# A nanobody against a Frankia helix-turn-helix domain

The target is a helix-turn-helix domain from Frankia: MNTEQAQSTEADSLLTPGEFADALRVDVATVARWARNGDVDSIELPGGSRRYRRSTLAAILAGRSTTPDAA

The starting nanobody, numbered sequentially along its chain, is: QVQLQESGGGLVQAGGSLRLSCAASGRTSDIDNLGWFRQAPGKEREFVTAIHLFFGKTNYADSVKGRFTISRDNAKNTAYLQMNSLKPEDTAVYYCAGRNRRDVSSPSSYDYWGQGTQVTVSS

Backbone model:
Amino acid sequence: MNTEQAQSTEADSLLTPGEFADALRVDVATVARWARNGDVDSIELPGGSRRYRRSTLAAILAGRSTTPDAA
Amino acid sequence: QVQLQESGGGLVQAGGSLRLSCAASGRTSDIDNLGWFRQAPGKEREFVTAIHLFFGKTNYADSVKGRFTISRDNAKNTAYLQMNSLKPEDTAVYYCAGRNRRDVSSPSSYDYWGQGTQVTVSS
């Protein structure tokens, strides 16, 4: 088993809106609003639900300014 | 509900400085952005500056860049507008506004407004 591949998969794994909000200590409605407004990067899945990369969370927690994807 | 209260306005000589404050109370988690707008008599309300309260991203109107600085003290739910090198053209009622649906420079993107504070810059 490739340890680097497992770490890479986990390092950029996707979080649910609940998991992302909990990690930032904000409510889910705030995270949803940020995503709709382009304030934070998200991935919209088929069916309309959203996911958030762990790397996005890590950048926010490190205290760096996270620039939303304007696209 | 969120309530916004401005303070710090007044009369100042051209070239002078003022610092405005906007204190937010109530459900402050409903506010993603805090913006400052101003309105001179007979003119439409115009965008001055905005800050994202969580991420800290700032935006400034071209007319105030380099002279005005927006900041926030998270512990006090207060945003500040430091106004330097003031000009008579800066004379207006300054309004604090909160929430932003996408366009930080459009008044229609803001749901909450303060009552305004007068800034008068004399020659």

Every structure and binding effect here, however plausible, is computed rather than measured.

## CDR1 and the tip of CDR2

We begin with F55→G in the binder's CDR2, where the phenylalanine rests against the target's W34, D39, I60 and T66. When this swap is introduced, predicted binding is greatly weakened. The model finds no reliable placement for the binder, probably because glycine leaves that largely hydrophobic patch uncovered. The starting nanobody stays as our parent sequence, which changes only when a design improves on it.

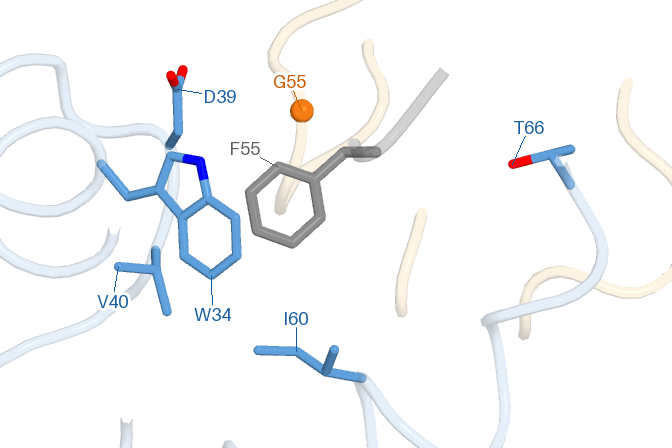
F55→G near the target's W34, D39 and I60, with the old side chain in gray, the new one in orange and target residues in blue. Each close-up shows one of several predicted models, with close polar atoms joined by dashes; the text goes by what most predictions agree on, which may be fewer bonds.

The next design combines S29→F, D32→N, F54→L and R101→Y. The binder's S29 hydrogen-bonds through its backbone to the target's R33, while D32 forms a salt bridge with R33 and a hydrogen bond with W34. The binder's F54 lies against W34, and R101 grazes N37. Against the target, these swaps make for a far worse predicted binder. Its position becomes uncertain. Losing the salt bridge may contribute, but we cannot separate the swaps here.

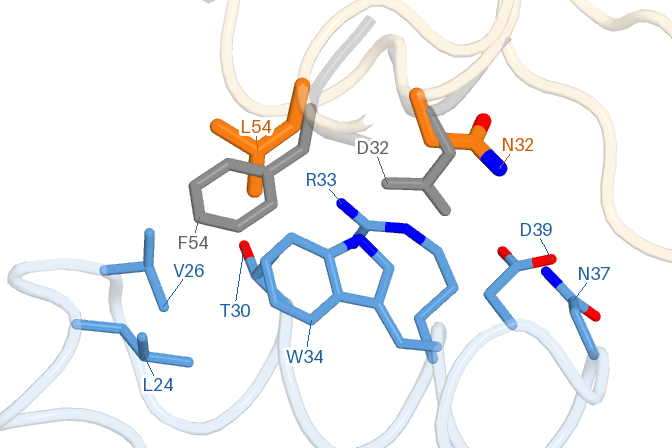
D32→N and F54→L, overlaid on the earlier design's pose, near the target's V26, R33 and W34.

Now take F54→L alone, replacing the ring that meets the target's W34. Carrying it, the binder is severely impaired in predicted binding relative to the parent sequence. No dependable pose emerges. Leucine is still hydrophobic, which suggests that the size or flat shape of the ring matters.

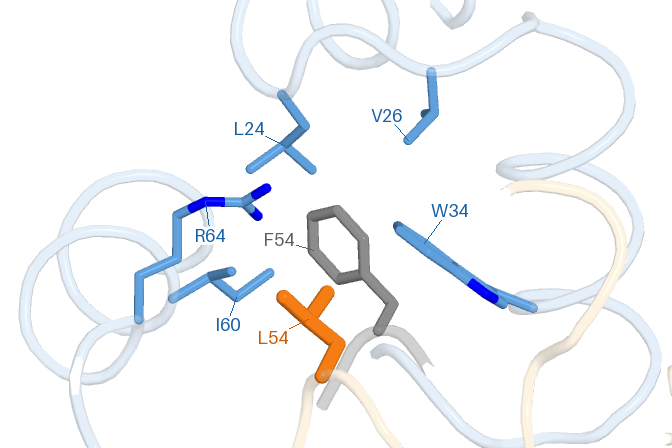
F54→L beside the target's L24, V26, W34 and I60.

In CDR1, D30→W replaces an aspartate that only brushes the target's R33. The expected effect on affinity is detrimental. The tryptophan finds no lasting partner, although the binder's F54 gains contact with the target's R64. These contacts do not explain the loss.

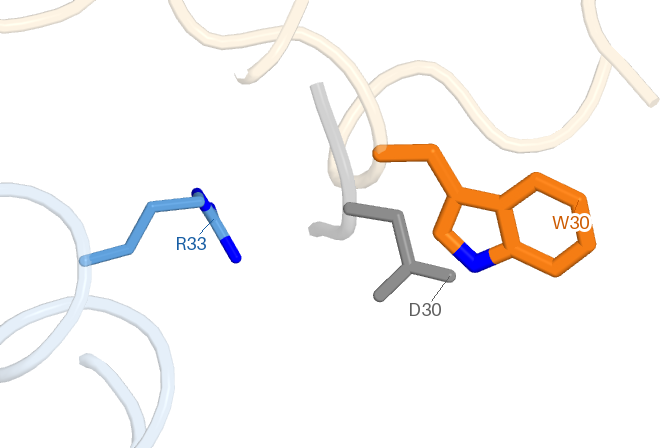
D30→W near the target's R33.

With F54→I, we return to the ring beside the target's W34. Under this swap, predicted affinity moves downward, and the binding geometry is unresolved. Like leucine, isoleucine seems a poor substitute for an aromatic face, though we cannot see why it costs less.

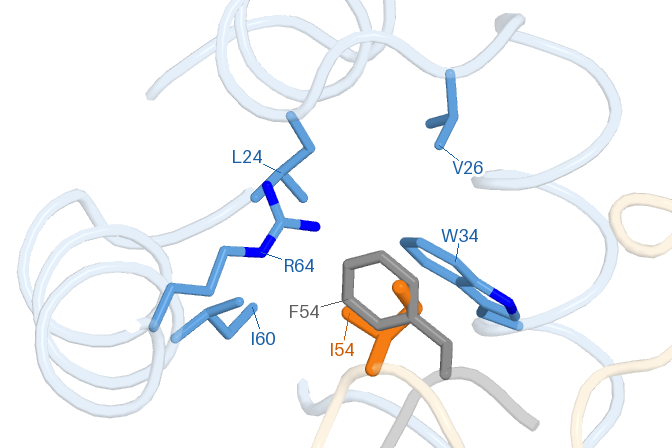
F54→I beside the target's L24, V26, W34 and I60.

## Polar side chains around the target's R33 and D39

Consider S29→A, H52→R, R101→K and R102→S together. The binder's H52 touches the target's W34 and hydrogen-bonds to D39. S29 makes its backbone bond to R33, and both CDR3 arginines reach N37, R101 only faintly. When these swaps enter the parent sequence, modelled binding is sharply weakened, with no trustworthy pose. Arginine could in principle pair with the target's D39, but it may be too long for the histidine's place.

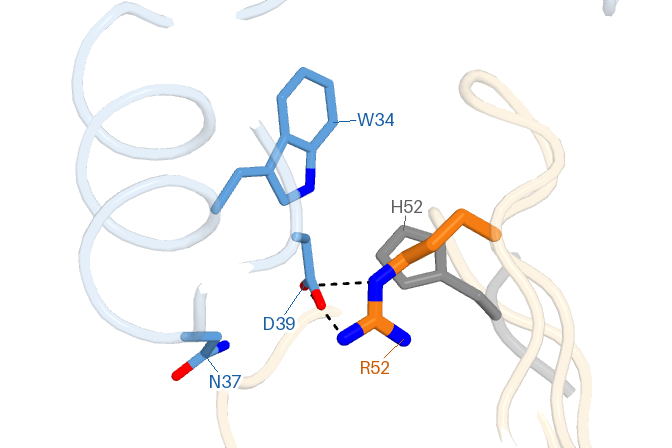
H52→R near the target's W34, N37 and D39.

D32→Y changes the binder's aspartate that pairs with the target's R33 and hydrogen-bonds to W34, while lying near the similarly charged D39. This swap makes for a much worse predicted binder, one the model cannot place reliably. The likely lesson is that a compact, charged partner for R33 is worth more than relief from repulsion by D39.

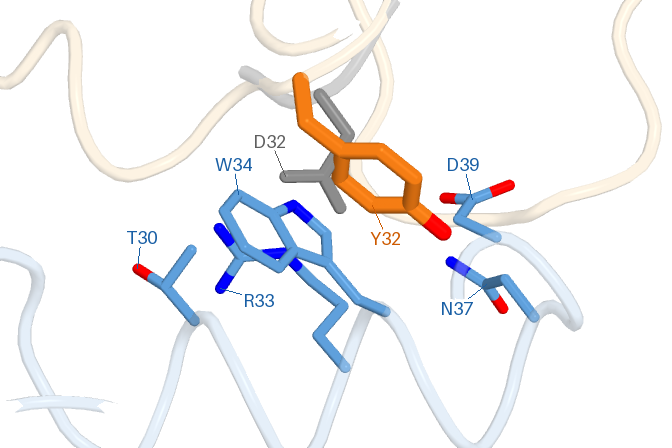
D32→Y, overlaid on the earlier design's pose, near the target's R33, W34 and D39.

In CDR3, R99→I replaces an arginine with no persistent target contact. Carrying it, the binder is greatly improved in predicted binding, and this design becomes the parent sequence. The isoleucine makes no persistent contact either, but the pose shifts. Contacts alone cannot explain the gain. Perhaps isoleucine settles the loop, or removes an unhelpful positive charge in the region facing the target's R33.

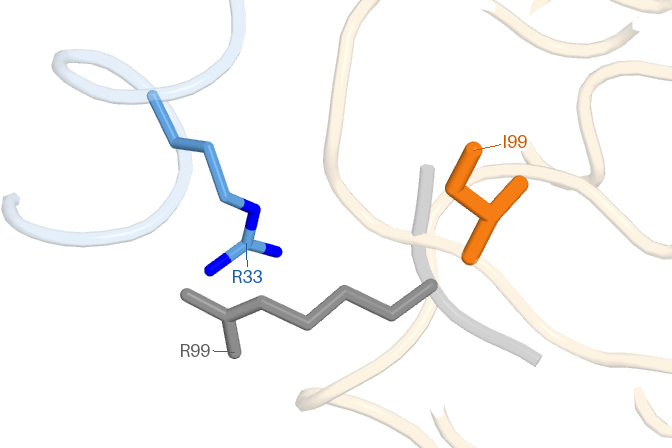
R99→I near the target's R33.

## CDR2 and its neighbouring loops

Next come H52→G, F54→I, F55→G and V104→T. The binder's H52, F54 and F55 all meet the target's W34, with H52 also bonding to D39 and F55 reaching D39, I60 and now S65. V104 has no regular partner. The expected effect on affinity is strongly detrimental. No convincing complex forms in the model, plausibly because the rings surrounding the target's W34 are all gone.

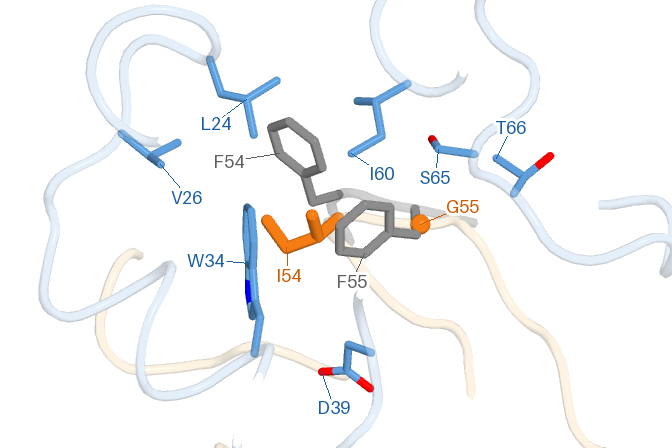
F54→I and F55→G, overlaid on the earlier design's pose, near the target's W34, D39 and I60.

Another design brings F54→W, F55→I, T58→V and R102→L. Both phenylalanines lie against the target's W34, while the binder's T58 skims the target's tail and R102 skims R36 and N37. Under these swaps, predicted affinity moves steeply downward.

In a shifted pose, the new tryptophan touches the target's V26, W34 and R64, and the isoleucine retains W34, D39 and I60. The valine loses the tail, and the leucine meets N37. The binder's framework also engages, with R72 bonding to the backbone of the target's G63 and N74 touching R64. Nothing here clearly explains the loss, so added contacts need not mean a better fit.

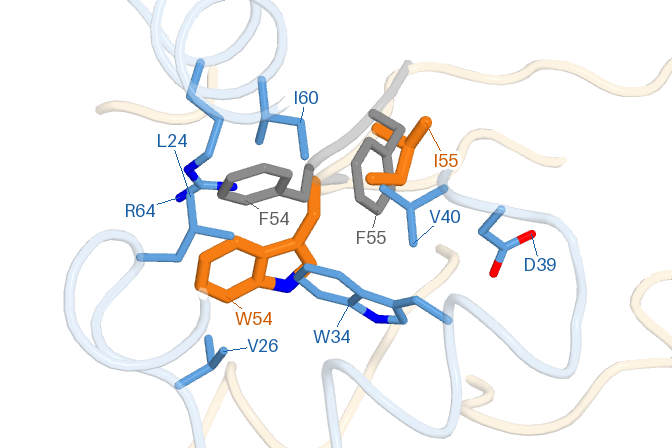
F55→I and F54→W, with the old binder overlaid on the new pose, near the target's V26, W34, I60 and R64.

Now we combine H52→S, F54→I, F55→R and N100→G. These replace the CDR2 rings around the target's W34, plus a CDR3 asparagine that touches R33 and bonds through its backbone to N37. When they are introduced, computed binding is greatly weakened, and the pose is indeterminate. Putting a charge where the binder's F55 covered the target's I60 is one plausible cost among several.

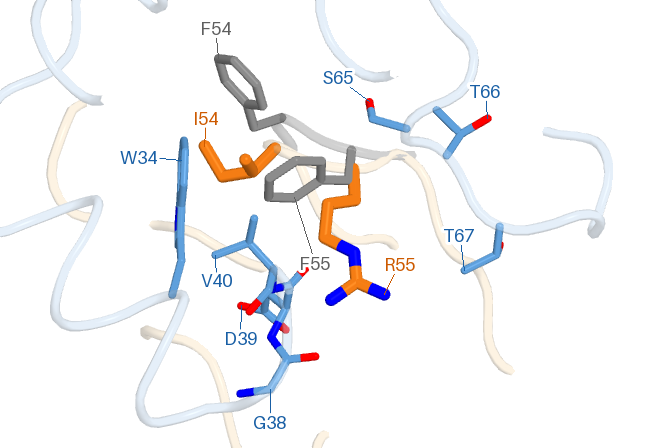
F55→R and F54→I, overlaid on the earlier design's pose, near the target's W34, D39 and V40.

The following design has S29→A, D32→M, F55→L and T58→A. The binder's S29 and D32 hold the target's R33, F55 covers the patch around W34 and I60, and T58 grazes the tail. Together, the swaps make for a far worse predicted binder, without a credible placement. Methionine cannot keep the salt bridge, a reasonable suspect given D32→Y, although no swap is isolated here.

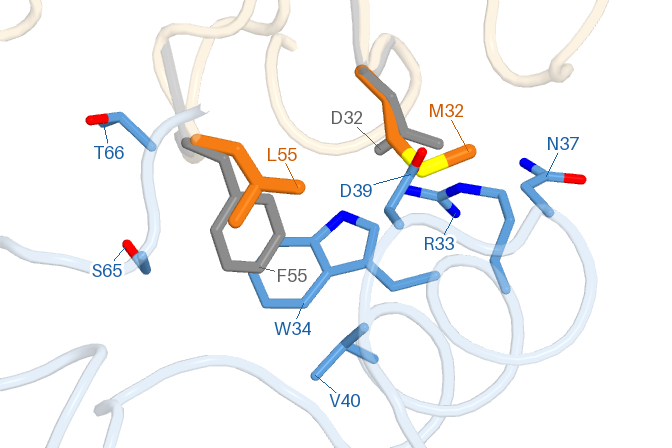
F55→L and D32→M, overlaid on the earlier design's pose, near the target's R33, W34 and D39.

Take S29→T, I51→Y, F55→S and R102→H. The binder's S29 bonds to the target's R33, I51 has no stable target contact, F55 sits against W34 and I60, and R102 lightly meets R36 and N37. Carrying these swaps, the binder is heavily impaired in predicted binding. The model cannot settle on a pose. Small, polar serine may expose the hydrophobic patch much as glycine would.

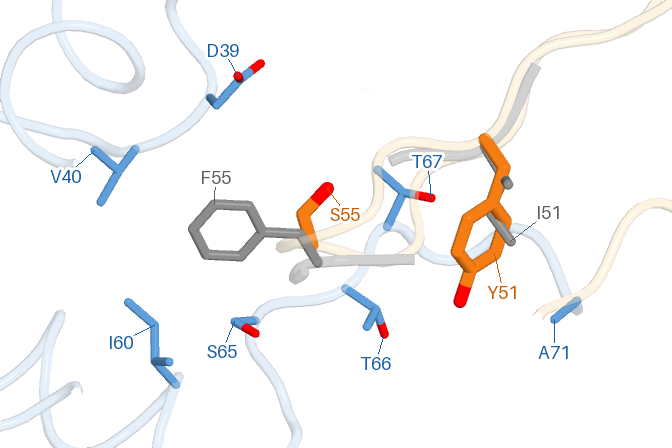
F55→S and I51→Y, overlaid on the earlier design's pose, near the target's D39, I60 and S65.

## The surface around the target's W34 and I60

Here the swaps are F55→W, G56→K, T58→V and R101→G. The binder's F55 covers the target's W34, D39, I60 and S65, while G56 and T58 brush the tail and R101 brushes N37. The expected effect on affinity is severely detrimental, and the complex is poorly defined. Tryptophan might crowd the site, or the CDR2 turn might need the flexibility of its glycine.

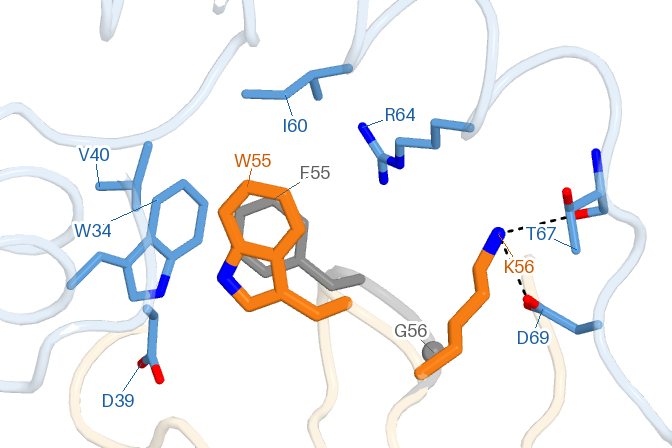
F55→W and G56→K near the target's W34, D39, I60 and T67.

We turn to S29→T, F55→L, K57→H and R102→K. The binder's S29 has its backbone bond to the target's R33, and F55 occupies the patch around W34 and I60. K57 has no consistent partner, and R102 grazes R36 and N37. Under these swaps, predicted affinity moves upward, and this design becomes the parent sequence.

The pose shifts. Threonine keeps the backbone bond, and leucine keeps the target's W34, D39 and I60. The new histidine rests against D39, and the lysine against N37. The binder's H52 now hydrogen-bonds to W34 instead of D39. Leucine may preserve hydrophobic cover while letting CDR2 reseat itself, but no single swap earns the credit. Indeed, F55→L also appeared in the unfavorable design containing D32→M.

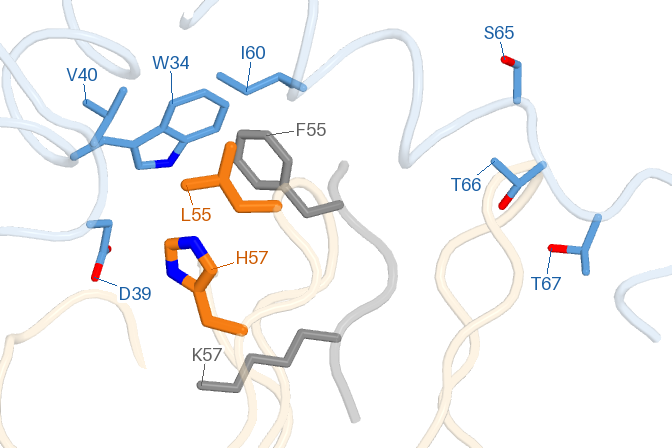
F55→L and K57→H near the target's W34, D39 and I60.

On this parent sequence we try H52→R, F54→I, N100→S and K102→R. The binder's F54 now nestles among the target's L24, V26, W34, I60 and R64, with its backbone bonding to R64. H52 bonds to W34, and N100 and K102 meet N37. When the swaps are introduced, predicted binding is sharply weakened, and no reliable pose remains. Removing both rings beside the target's W34 is a likely contributor.

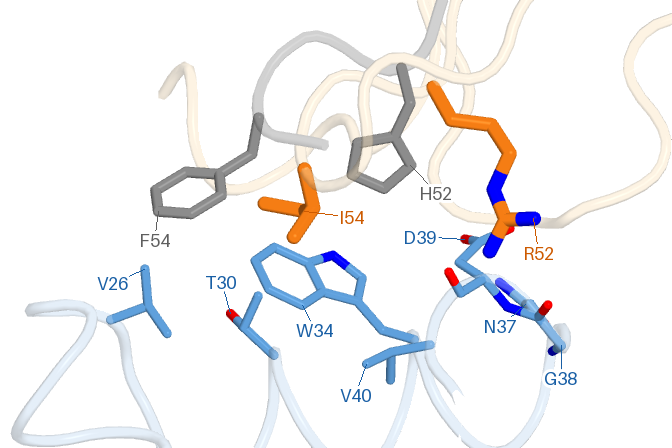
F54→I and H52→R, overlaid on the earlier design's pose, near the target's V26, W34 and D39.

Then come N33→E, H52→S, F54→I and L55→R. The binder's N33 has no enduring target contact, while the others surround the target's W34. These swaps make for a much worse predicted binder, whose placement is uncertain. The design probably gives up too much hydrophobic cover, and its glutamate could also repel the target's D39.

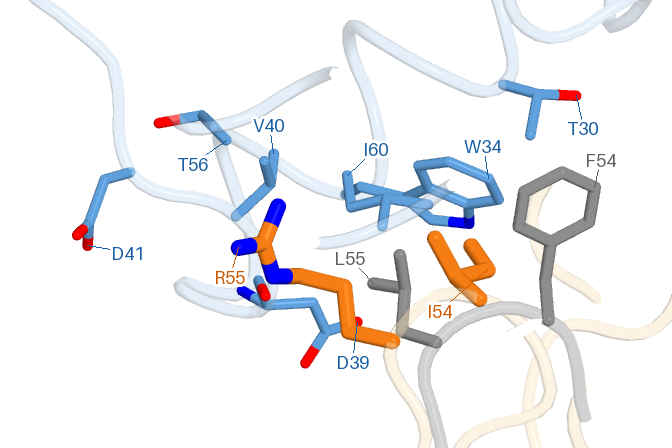
F54→I and L55→R, overlaid on the earlier design's pose, near the target's W34, D39 and I60.

Now F54→I is made alone, with the ring seated among the target's L24, V26, W34, I60 and R64. Carrying it, the binder is impaired in predicted binding relative to the parent sequence. The pose shifts, and isoleucine retains only W34. The binder's R72 is no longer close to the target's similarly charged R64, but that relief apparently cannot compensate for an underfilled pocket.

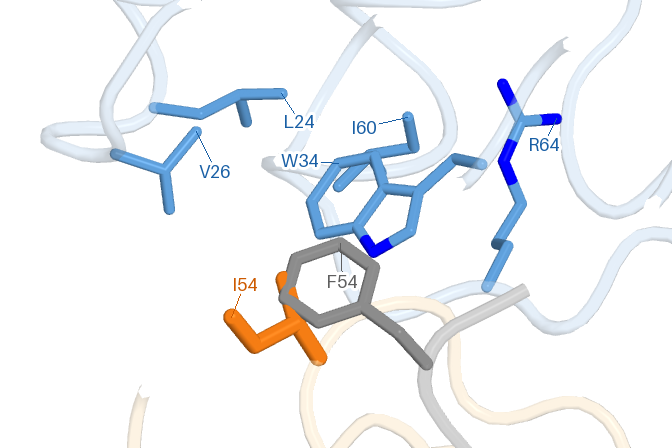
F54→I among the target's L24, V26, W34, I60 and R64.

L55→V shortens the binder's side chain that spans the target's W34, D39 and I60. The expected effect on affinity is strongly detrimental. In the shifted pose, valine reaches only I60. The binder's H52 switches its bond from W34 back to D39, F54 loses its backbone bond to R64, and D32 gains packing against W34. Valine seems too short to span the patch and hold its neighbours in place.

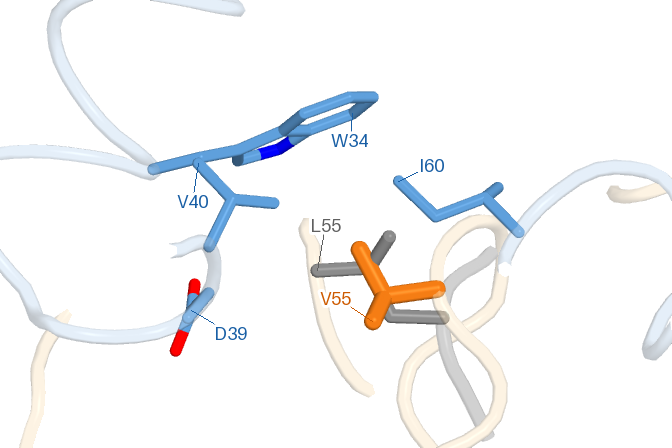
L55→V near the target's W34, D39 and I60.

## The whole interface

The best design carries R99→I together with S29→T, F55→L, K57→H and R102→K. It is predicted to bind far better than the starting nanobody, with a confidently modelled interface.

Its sequence is: QVQLQESGGGLVQAGGSLRLSCAASGRTTDIDNLGWFRQAPGKEREFVTAIHLFLGHTNYADSVKGRFTISRDNAKNTAYLQMNSLKPEDTAVYYCAGINRKDVSSPSSYDYWGQGTQVTVSS

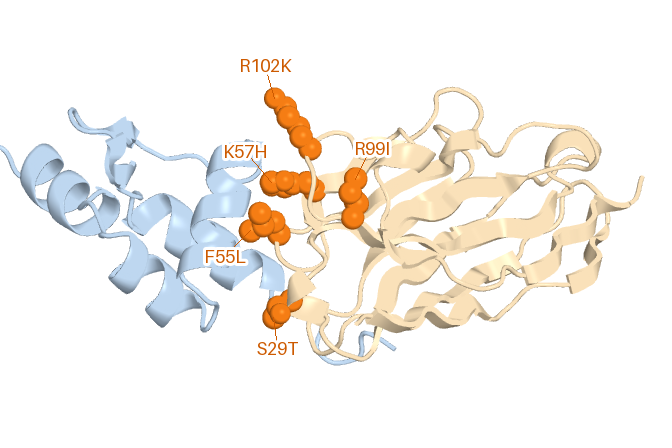
The whole final complex, with the target pale blue, the binder pale orange and the side chains that differ from the start as orange spheres.

So what does this target want? The predictions favor a binder that surrounds the target's W34. At binder position 54 they favor phenylalanine, filling the pocket lined by L24, V26, W34, I60 and R64. Position 55 needs a hydrophobe that spans W34 to I60, such as leucine in the final setting or phenylalanine earlier. Histidine at 52 completes this cluster, though it is only ever replaced alongside other residues.

Next to it, the predictions favor aspartate at binder position 32, pairing with the target's R33 and bonding to W34. The binder's T29 and N100 add backbone bonds to R33 and N37, while H57 and K102 rest against D39 and N37, with their separate contributions unknown. Isoleucine is strongly favored over arginine at binder position 99, despite making no steady contact.

For predicted affinity, avoid leucine or isoleucine at binder position 54, glycine or valine at 55, tryptophan at 30, and giving up the negative charge at 32.